The target is the peptidoglycan binding-like domain-containing protein of Arachnia propionica.

Target sequence: MNRRSVLKLAPIGVLGVGLAAANVSNASAWGGAPDWWTTEDTQWSMALFGFLGFDEIDGVYGPRTTEAVRNFQYQRNLAVDGIVGSATVDSITHVVMNVQDVVDVRMDGLAGPVTRQGVTDYQIRHGLTVTRFADYPTLAHMGKPFFRDMRGG

Starting binder sequence: MKSDYEIALEELFEIKDLSKYDKEDILKELREILVELMNNSDDYKEYFDLMIEARSMDAKKVDIKKIQKFLEKLRKVYEKTEKKKKKQ

Co-folded model of the target and the binder:
Amino acid sequence: MNRRSVLKLAPIGVLGVGLAAANVSNASAWGGAPDWWTTEDTQWSMALFGFLGFDEIDGVYGPRTTEAVRNFQYQRNLAVDGIVGSATVDSITHVVMNVQDVVDVRMDGLAGPVTRQGVTDYQIRHGLTVTRFADYPTLAHMGKPFFRDMRGG
Amino acid sequence: MKSDYEIALEELFEIKDLSKYDKEDILKELREILVELMNNSDDYKEYFDLMIEARSMDAKKVDIKKIQKFLEKLRKVYEKTEKKKKKQ
């Protein structure tokens, strides 16, 4: 009994060539995040660490999101430009997956409601102030001094 | 007994000509498989840097050779972790 292939990948037909042309036209977005990374992904990630409020996740890359990203970049020793490029996505993925590992939720590098709940449960379980953010006291308790100000600043 | 994500990964390793496939589709599938590997492997930390690399690749900028090299690295880690899994 042979199962069908489980790989979710099909060859490009002759009519599918247009995607390659789109790749050329978008090359000028240098330093930008990969196309699949959304403003909401940025906002959830910033909110997880307290750089943005959870009520500020609205899918709009405005001044508050820009400020949150600049603060994150400063704390992670990245270029402080408020622009989520590949280096910022790398750094977000690293710190989010480490938190997800500690709080025992799915490690996908994408902050979201499940990760927020994992942080909240961690704070309750360990008798920490229940801020629902992976804030500095919580990260210190996890042994994860990710941010510049935690390391003697 | 192998999971669906392990079967999918092994099928991906056996593709002779990756250029027949859309790069964005390849990268999306890789990211999904890597999440499953990390969340279902005792040696999940072996996949950590690979997951970071896969998430930062932009289909519009990356060429197929870089994806091929990535798959070679992933295959080596996968074969290593499967050996450890069988000894446990």

All structures and effects here are computed by a model that predicts and rates the interface, and none is measured.

What happens when the binder changes R to F at position 31, in helix 2, where the arginine rests against the target's W36? The substitution is predicted to boost binding, and the variant becomes the incumbent, the design on which the next trial builds. F31 has no stable contact with the target in this structure, and the binder's R55 loses its hold on target G109, so the contacts do not explain the gain.

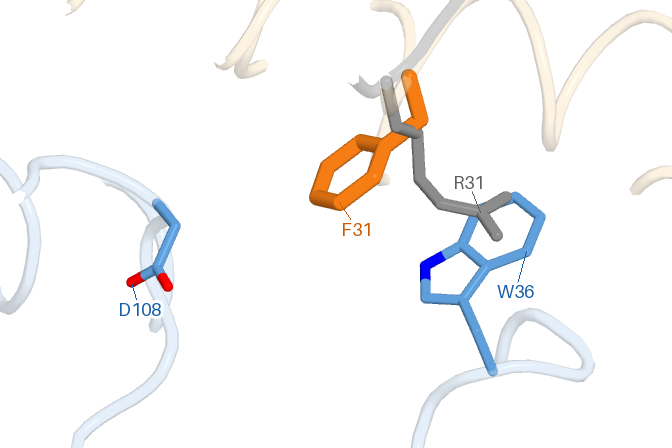
R to F at position 31, with the old side chain gray, the new one orange, and target W36 and D108 blue. In every panel, a dashed line is a polar contact in that particular model; the text follows the consensus of the predictions, so the two can differ.

The binder's M38, also in helix 2, lies against target M97 and M107. How does M to I at position 38 fare? By the model, the variant is about as likely to bind, and the incumbent stays. I38 touches only M107, and the binder's I52 also parts from M97. A shorter, branched side chain seems adequate here, perhaps because it is still hydrophobic.

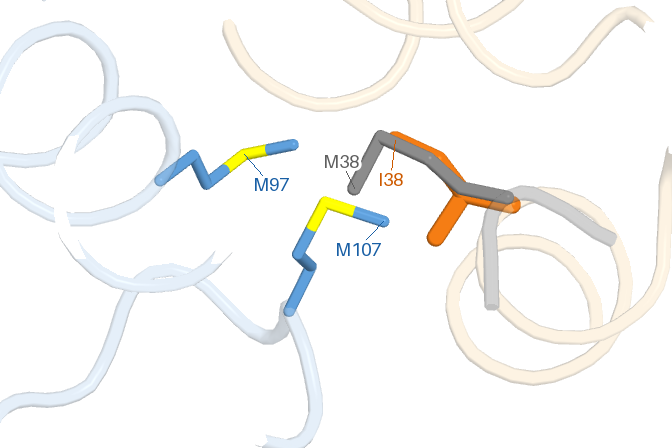
M to I at position 38, beside target M97 and M107.

Next door, the binder's N39 touches target R106 and M107 and hydrogen-bonds to the M107 backbone. What does N to Y at position 39 do? It is predicted to diminish binding greatly and is discarded. Y39 keeps only the contact with R106. The likely reason is that a small amide can sit close to the target's main chain and bond with it, while a bulky ring holds its polar group too far out.

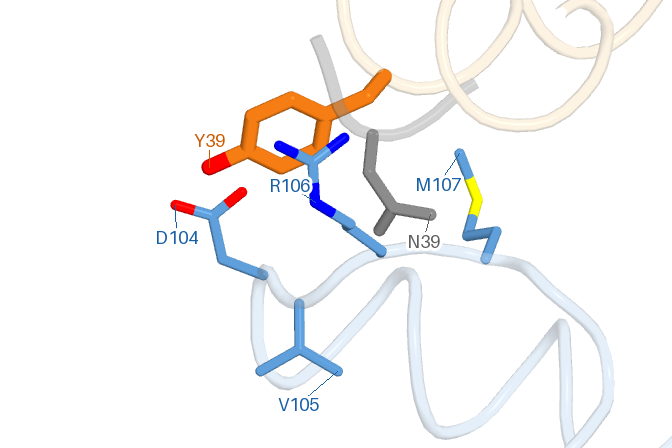
N to Y at position 39, with target D104 through M107.

In helix 1, the binder's E11 touches target S5 and L7 and hydrogen-bonds to S5 and the backbone of V6 and L7. What follows from E to Y at position 11? The model finds this design less likely to bind, so the incumbent stands. Y11 touches L7 but makes none of those bonds, and the binder's I7 and L12 lose contact with target V6 and L7. The carboxylate may help hold this target loop against the helix.

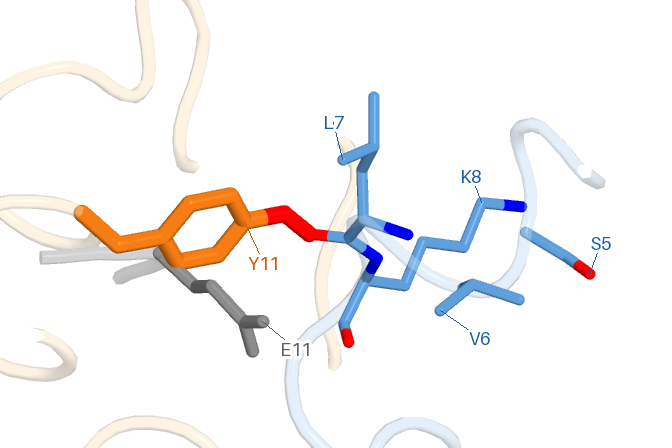
E to Y at position 11, with target S5 through K8.

The binder's A54, in helix 3, has no lasting contact with the target. What is the effect of A to L at position 54? The variant is more likely to bind, by the model, and takes over as the incumbent. L54 reaches target W36, and covering that broad ring with a larger hydrophobic side chain plausibly supplies the gain. Elsewhere, binder F48 and S56 pick up target M107 and V89 respectively, while binder R55 lets go of target D108 and L110.

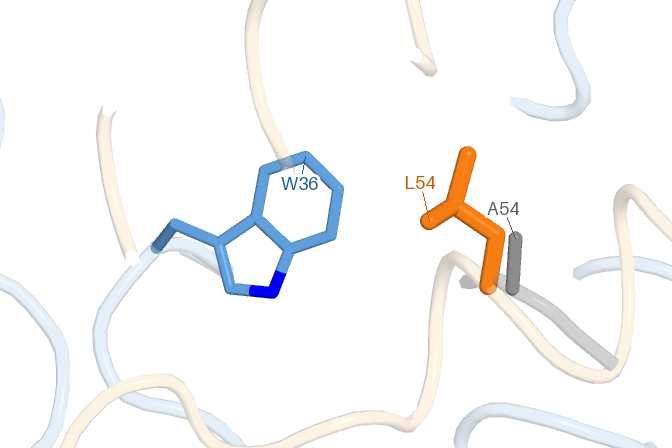
A to L at position 54, beside target W36.

What if M to I at position 38 is combined with K to Y at position 60? The methionine touches target M97 and M107, and the lysine, in a binder loop, touches target D35. Together the substitutions are predicted to boost binding, and both enter the incumbent. I38 meets both target methionines, while Y60 lies against target G32 and A33, small residues that may leave a flat surface for a ring. Since I38 alone was neutral in an earlier design, Y60 is the likelier contributor, though it is not tested alone.

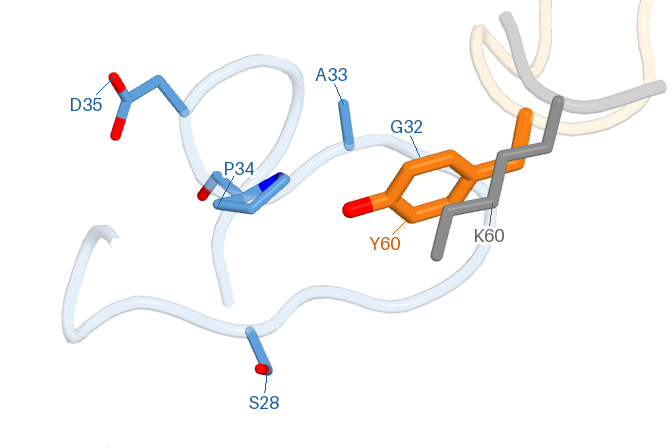
K to Y at position 60, with target G32, A33, P34 and D35.

The binder's E29, in helix 2, touches target L7, K8 and L9 and bonds to the K8 backbone, while its K45, in helix 3, grazes target D101. How do E to I at position 29 and K to P at position 45 fare together? The pair leaves the design less likely to bind, by the model, and neither is kept. I29 retains L7 and L9 but loses K8, and P45 makes no consistent contact. The missing hydrogen bond could be responsible, as could proline disturbing its helix; this trial cannot separate them.

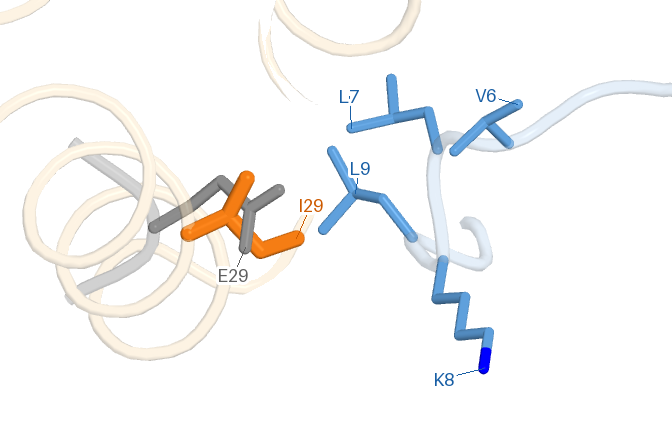
E to I at position 29, with target V6 through L9.

The binder's I38 sits against target M97 and M107, and its N39 touches target R106 and bonds to the M107 backbone. What comes of I to A at position 38 with N to D at position 39? Predicted binding is sharply diminished, and the incumbent remains. The model cannot place this binder reliably, so there are no new contacts to read. Alanine offers less hydrophobic surface, and aspartate replaces a hydrogen-bond donor with a negative charge; either or both could be the cause.

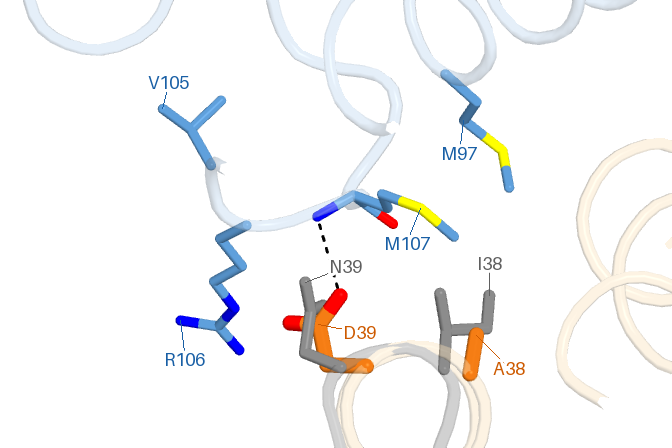
I to A at position 38 and N to D at position 39, with target M97, R106 and M107.

How does the design respond to E to A at position 11, where the glutamate bonds to target S5 and the backbone of V6 and L7? It becomes less likely to bind, by the model, and the glutamate is retained. A11 touches only L7. With both a small and a large replacement falling short, the lost hydrogen bonding looks a better explanation than size.

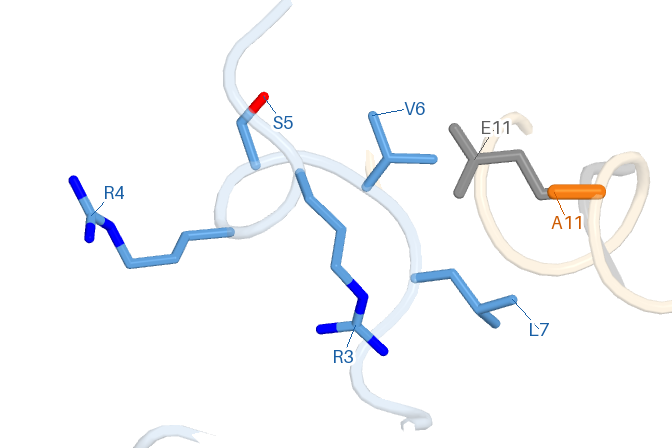
E to A at position 11, with target R3 through L7.

In the incumbent, R55 of helix 3 lies along target W36 and W37 and hydrogen-bonds to the W36 backbone. What does R to A at position 55 bring? The substitution is predicted to diminish binding and is dropped. A55 touches only target T93, and the backbone of binder M57 also loses its bond to W36. Arginine probably suits this spot because it can both cover aromatic rings and donate a hydrogen bond.

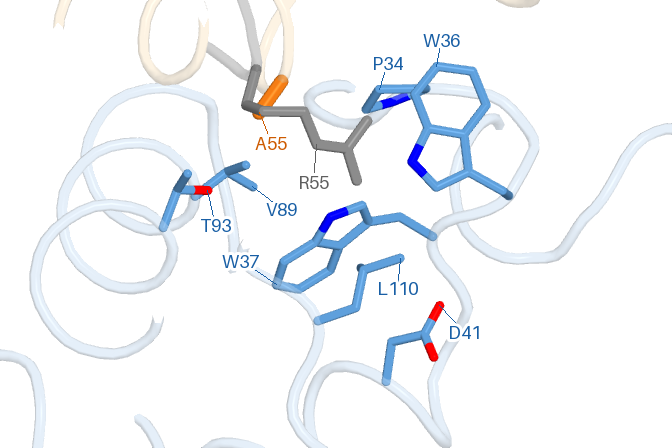
R to A at position 55, with target W36, W37 and T93.

The binder's E11 bonds to the target loop around S5, and its I52, in helix 3, rests on target D90, T93 and H94. What results from E to I at position 11 plus I to D at position 52? By the model, this variant is far less likely to bind, and it is set aside. No dependable arrangement of the complex emerges. Isoleucine cannot make the glutamate's hydrogen bonds, and D52 would put a negative charge near D90, but the share of each in the loss is unknown.

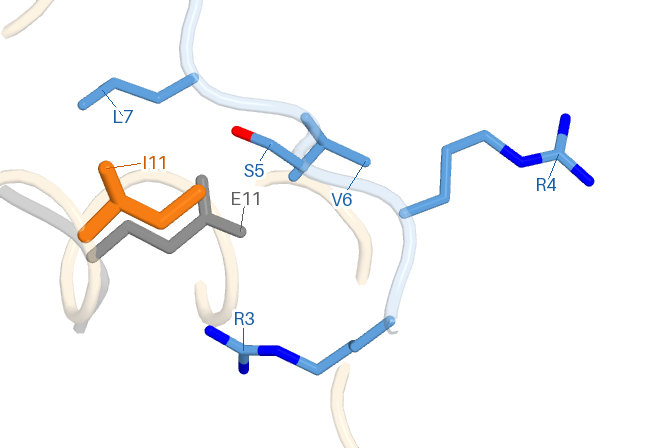
E to I at position 11, laid onto the earlier design's pose, with target R3 through L7.

The binder's V35, in helix 2, nestles against target R106 and D108. What happens with V to A at position 35? The model predicts greatly diminished binding, so valine stays. A35 only brushes those two residues, and new contacts elsewhere, including binder F31 with target D108, do not compensate. Valine's two methyl groups probably fill space against the nonpolar parts of these charged residues, which alanine leaves open.

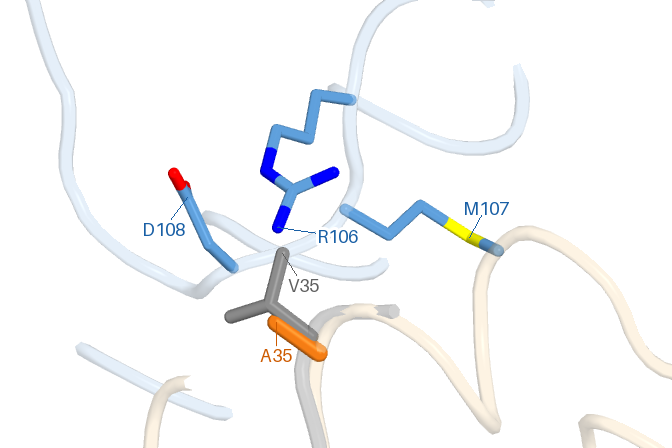
V to A at position 35, with target R106, M107 and D108.

What about E to D at position 11, which shortens the side chain that bonds to target S5 and the backbone of V6 and L7? Predicted binding is essentially unchanged, and the incumbent keeps its place. D11 gives up the backbone bonds but still touches S5 and L7 and hydrogen-bonds to S5. Set beside tyrosine and alanine, this suggests that a carboxylate able to reach S5 is what counts.

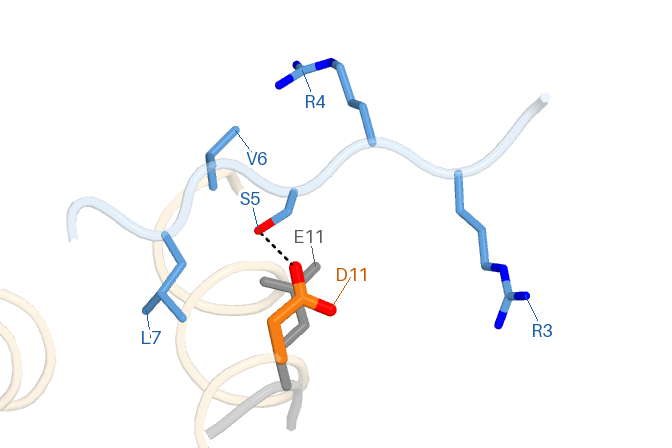
E to D at position 11, with target R3 through L7.

The binder's E24, in helix 2, touches target A33. How does E to V at position 24 turn out? The design is about as likely to bind as before, by the model, and the substitution is not adopted. V24 only skims target D35, while binder K28 gains a contact with that residue. The contact with A33 apparently contributes little, or the small shifts nearby offset its loss.

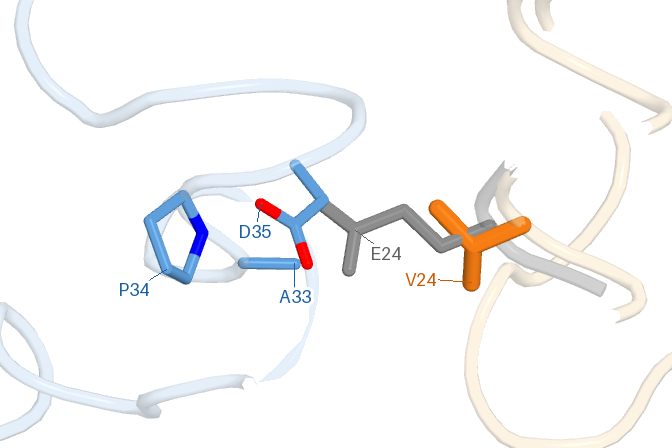
E to V at position 24, with target A33, P34 and D35.

Further along helix 2, the binder's E32 forms a salt bridge with target K8. What does E to D at position 32 do? It is predicted to diminish binding, and the incumbent holds. D32 has no persistent contact with the target. Its charge is the same, but with one less carbon it seems too short to reach the lysine.

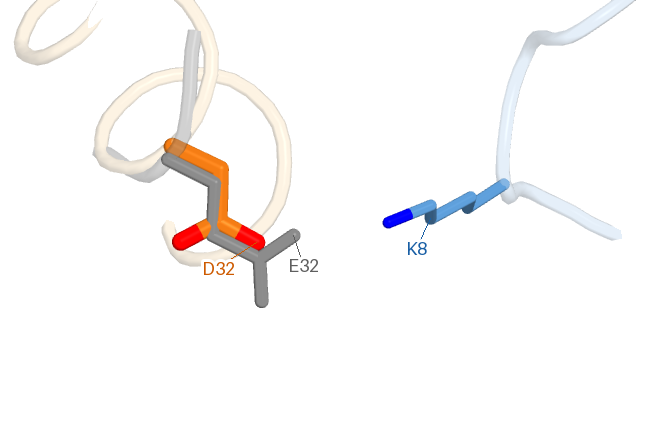
E to D at position 32, beside target K8.

In helix 3, the binder's F48 presses against target M97 and M107. What follows from F to H at position 48? The model rates the variant much less likely to bind, and phenylalanine is kept. H48 touches target H94 and M97 but no longer M107. Methionines pair well with nonpolar aromatic faces, so the smaller, more polar ring is probably a poor match for this patch.

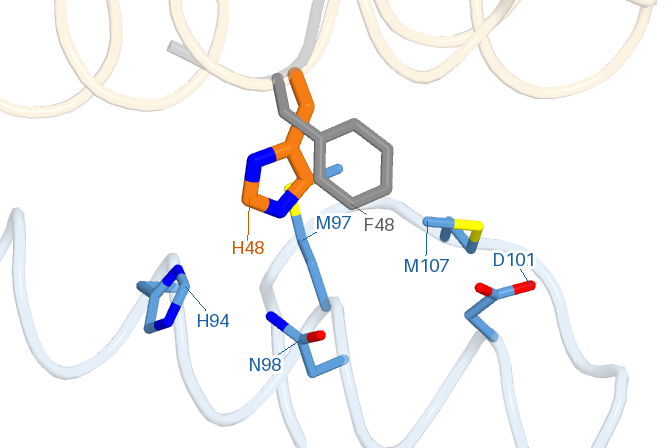
F to H at position 48, with target H94, M97 and M107.

The binder's K28, in helix 2, makes a salt bridge with target D35 and leans on target W36. What is the effect of K to R at position 28? It leaves predicted binding about level, so the incumbent is unchanged. R28 keeps the salt bridge but loses W36, and binder I26 gains a contact with target L9. Either positive side chain appears able to partner D35.

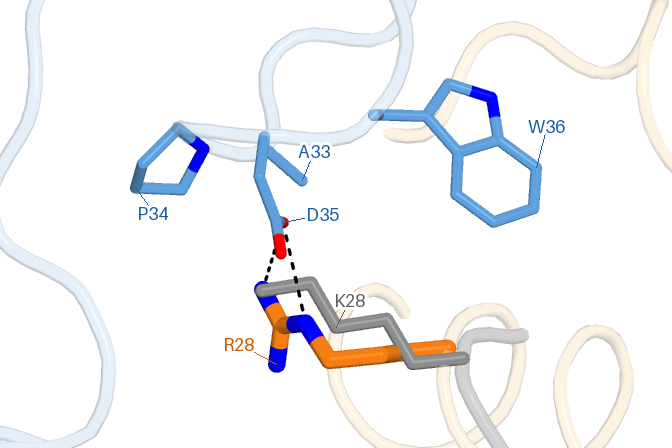
K to R at position 28, with target A33 through W36.

The best design overall carries R to F at position 31, M to I at position 38, A to L at position 54 and K to Y at position 60. By the model, it is far more likely to bind than the starting design, and its interface is predicted with confidence. In this complex, the binder's F31 does touch target W36 and L110.

Final binder sequence: MKSDYEIALEELFEIKDLSKYDKEDILKELFEILVELINNSDDYKEYFDLMIELRSMDAYKVDIKKIQKFLEKLRKVYEKTEKKKKKQ

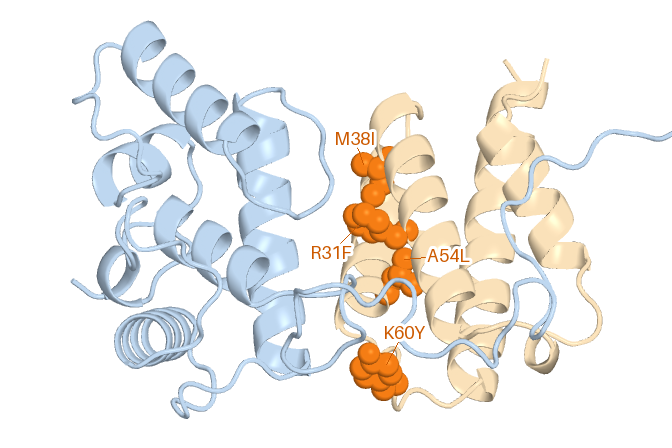
The final complex, with the target pale blue, the binder pale orange, and side chains that differ from the start as orange spheres.

The predictions favor a binder that covers two hydrophobic areas of this target. Around target M97 and R106 through D108, they favor a nonpolar ring at binder position 48, valine's bulk at 35, methionine or isoleucine at 38, and a small amide at 39 to bond with the backbone. Around target W36, they favor phenylalanine at binder position 31, leucine at 54 and arginine at 55, probably helped by tyrosine at 60 against target G32 and A33. Polar contacts complete the interface: either acidic residue at 11 for target S5, glutamate's full length at 32 for target K8, and lysine or arginine at 28 facing target D35. Position 24 appears tolerant.

The substitutions to avoid most, by the model, are alanine at 35, tyrosine at 39 and histidine at 48, followed by alanine at 55, aspartate at 32, and alanine or tyrosine at 11. Isoleucine at 11 or 29, alanine at 38, aspartate at 39 or 52, and proline at 45 are also suspect, though each is disfavored only as part of a pair.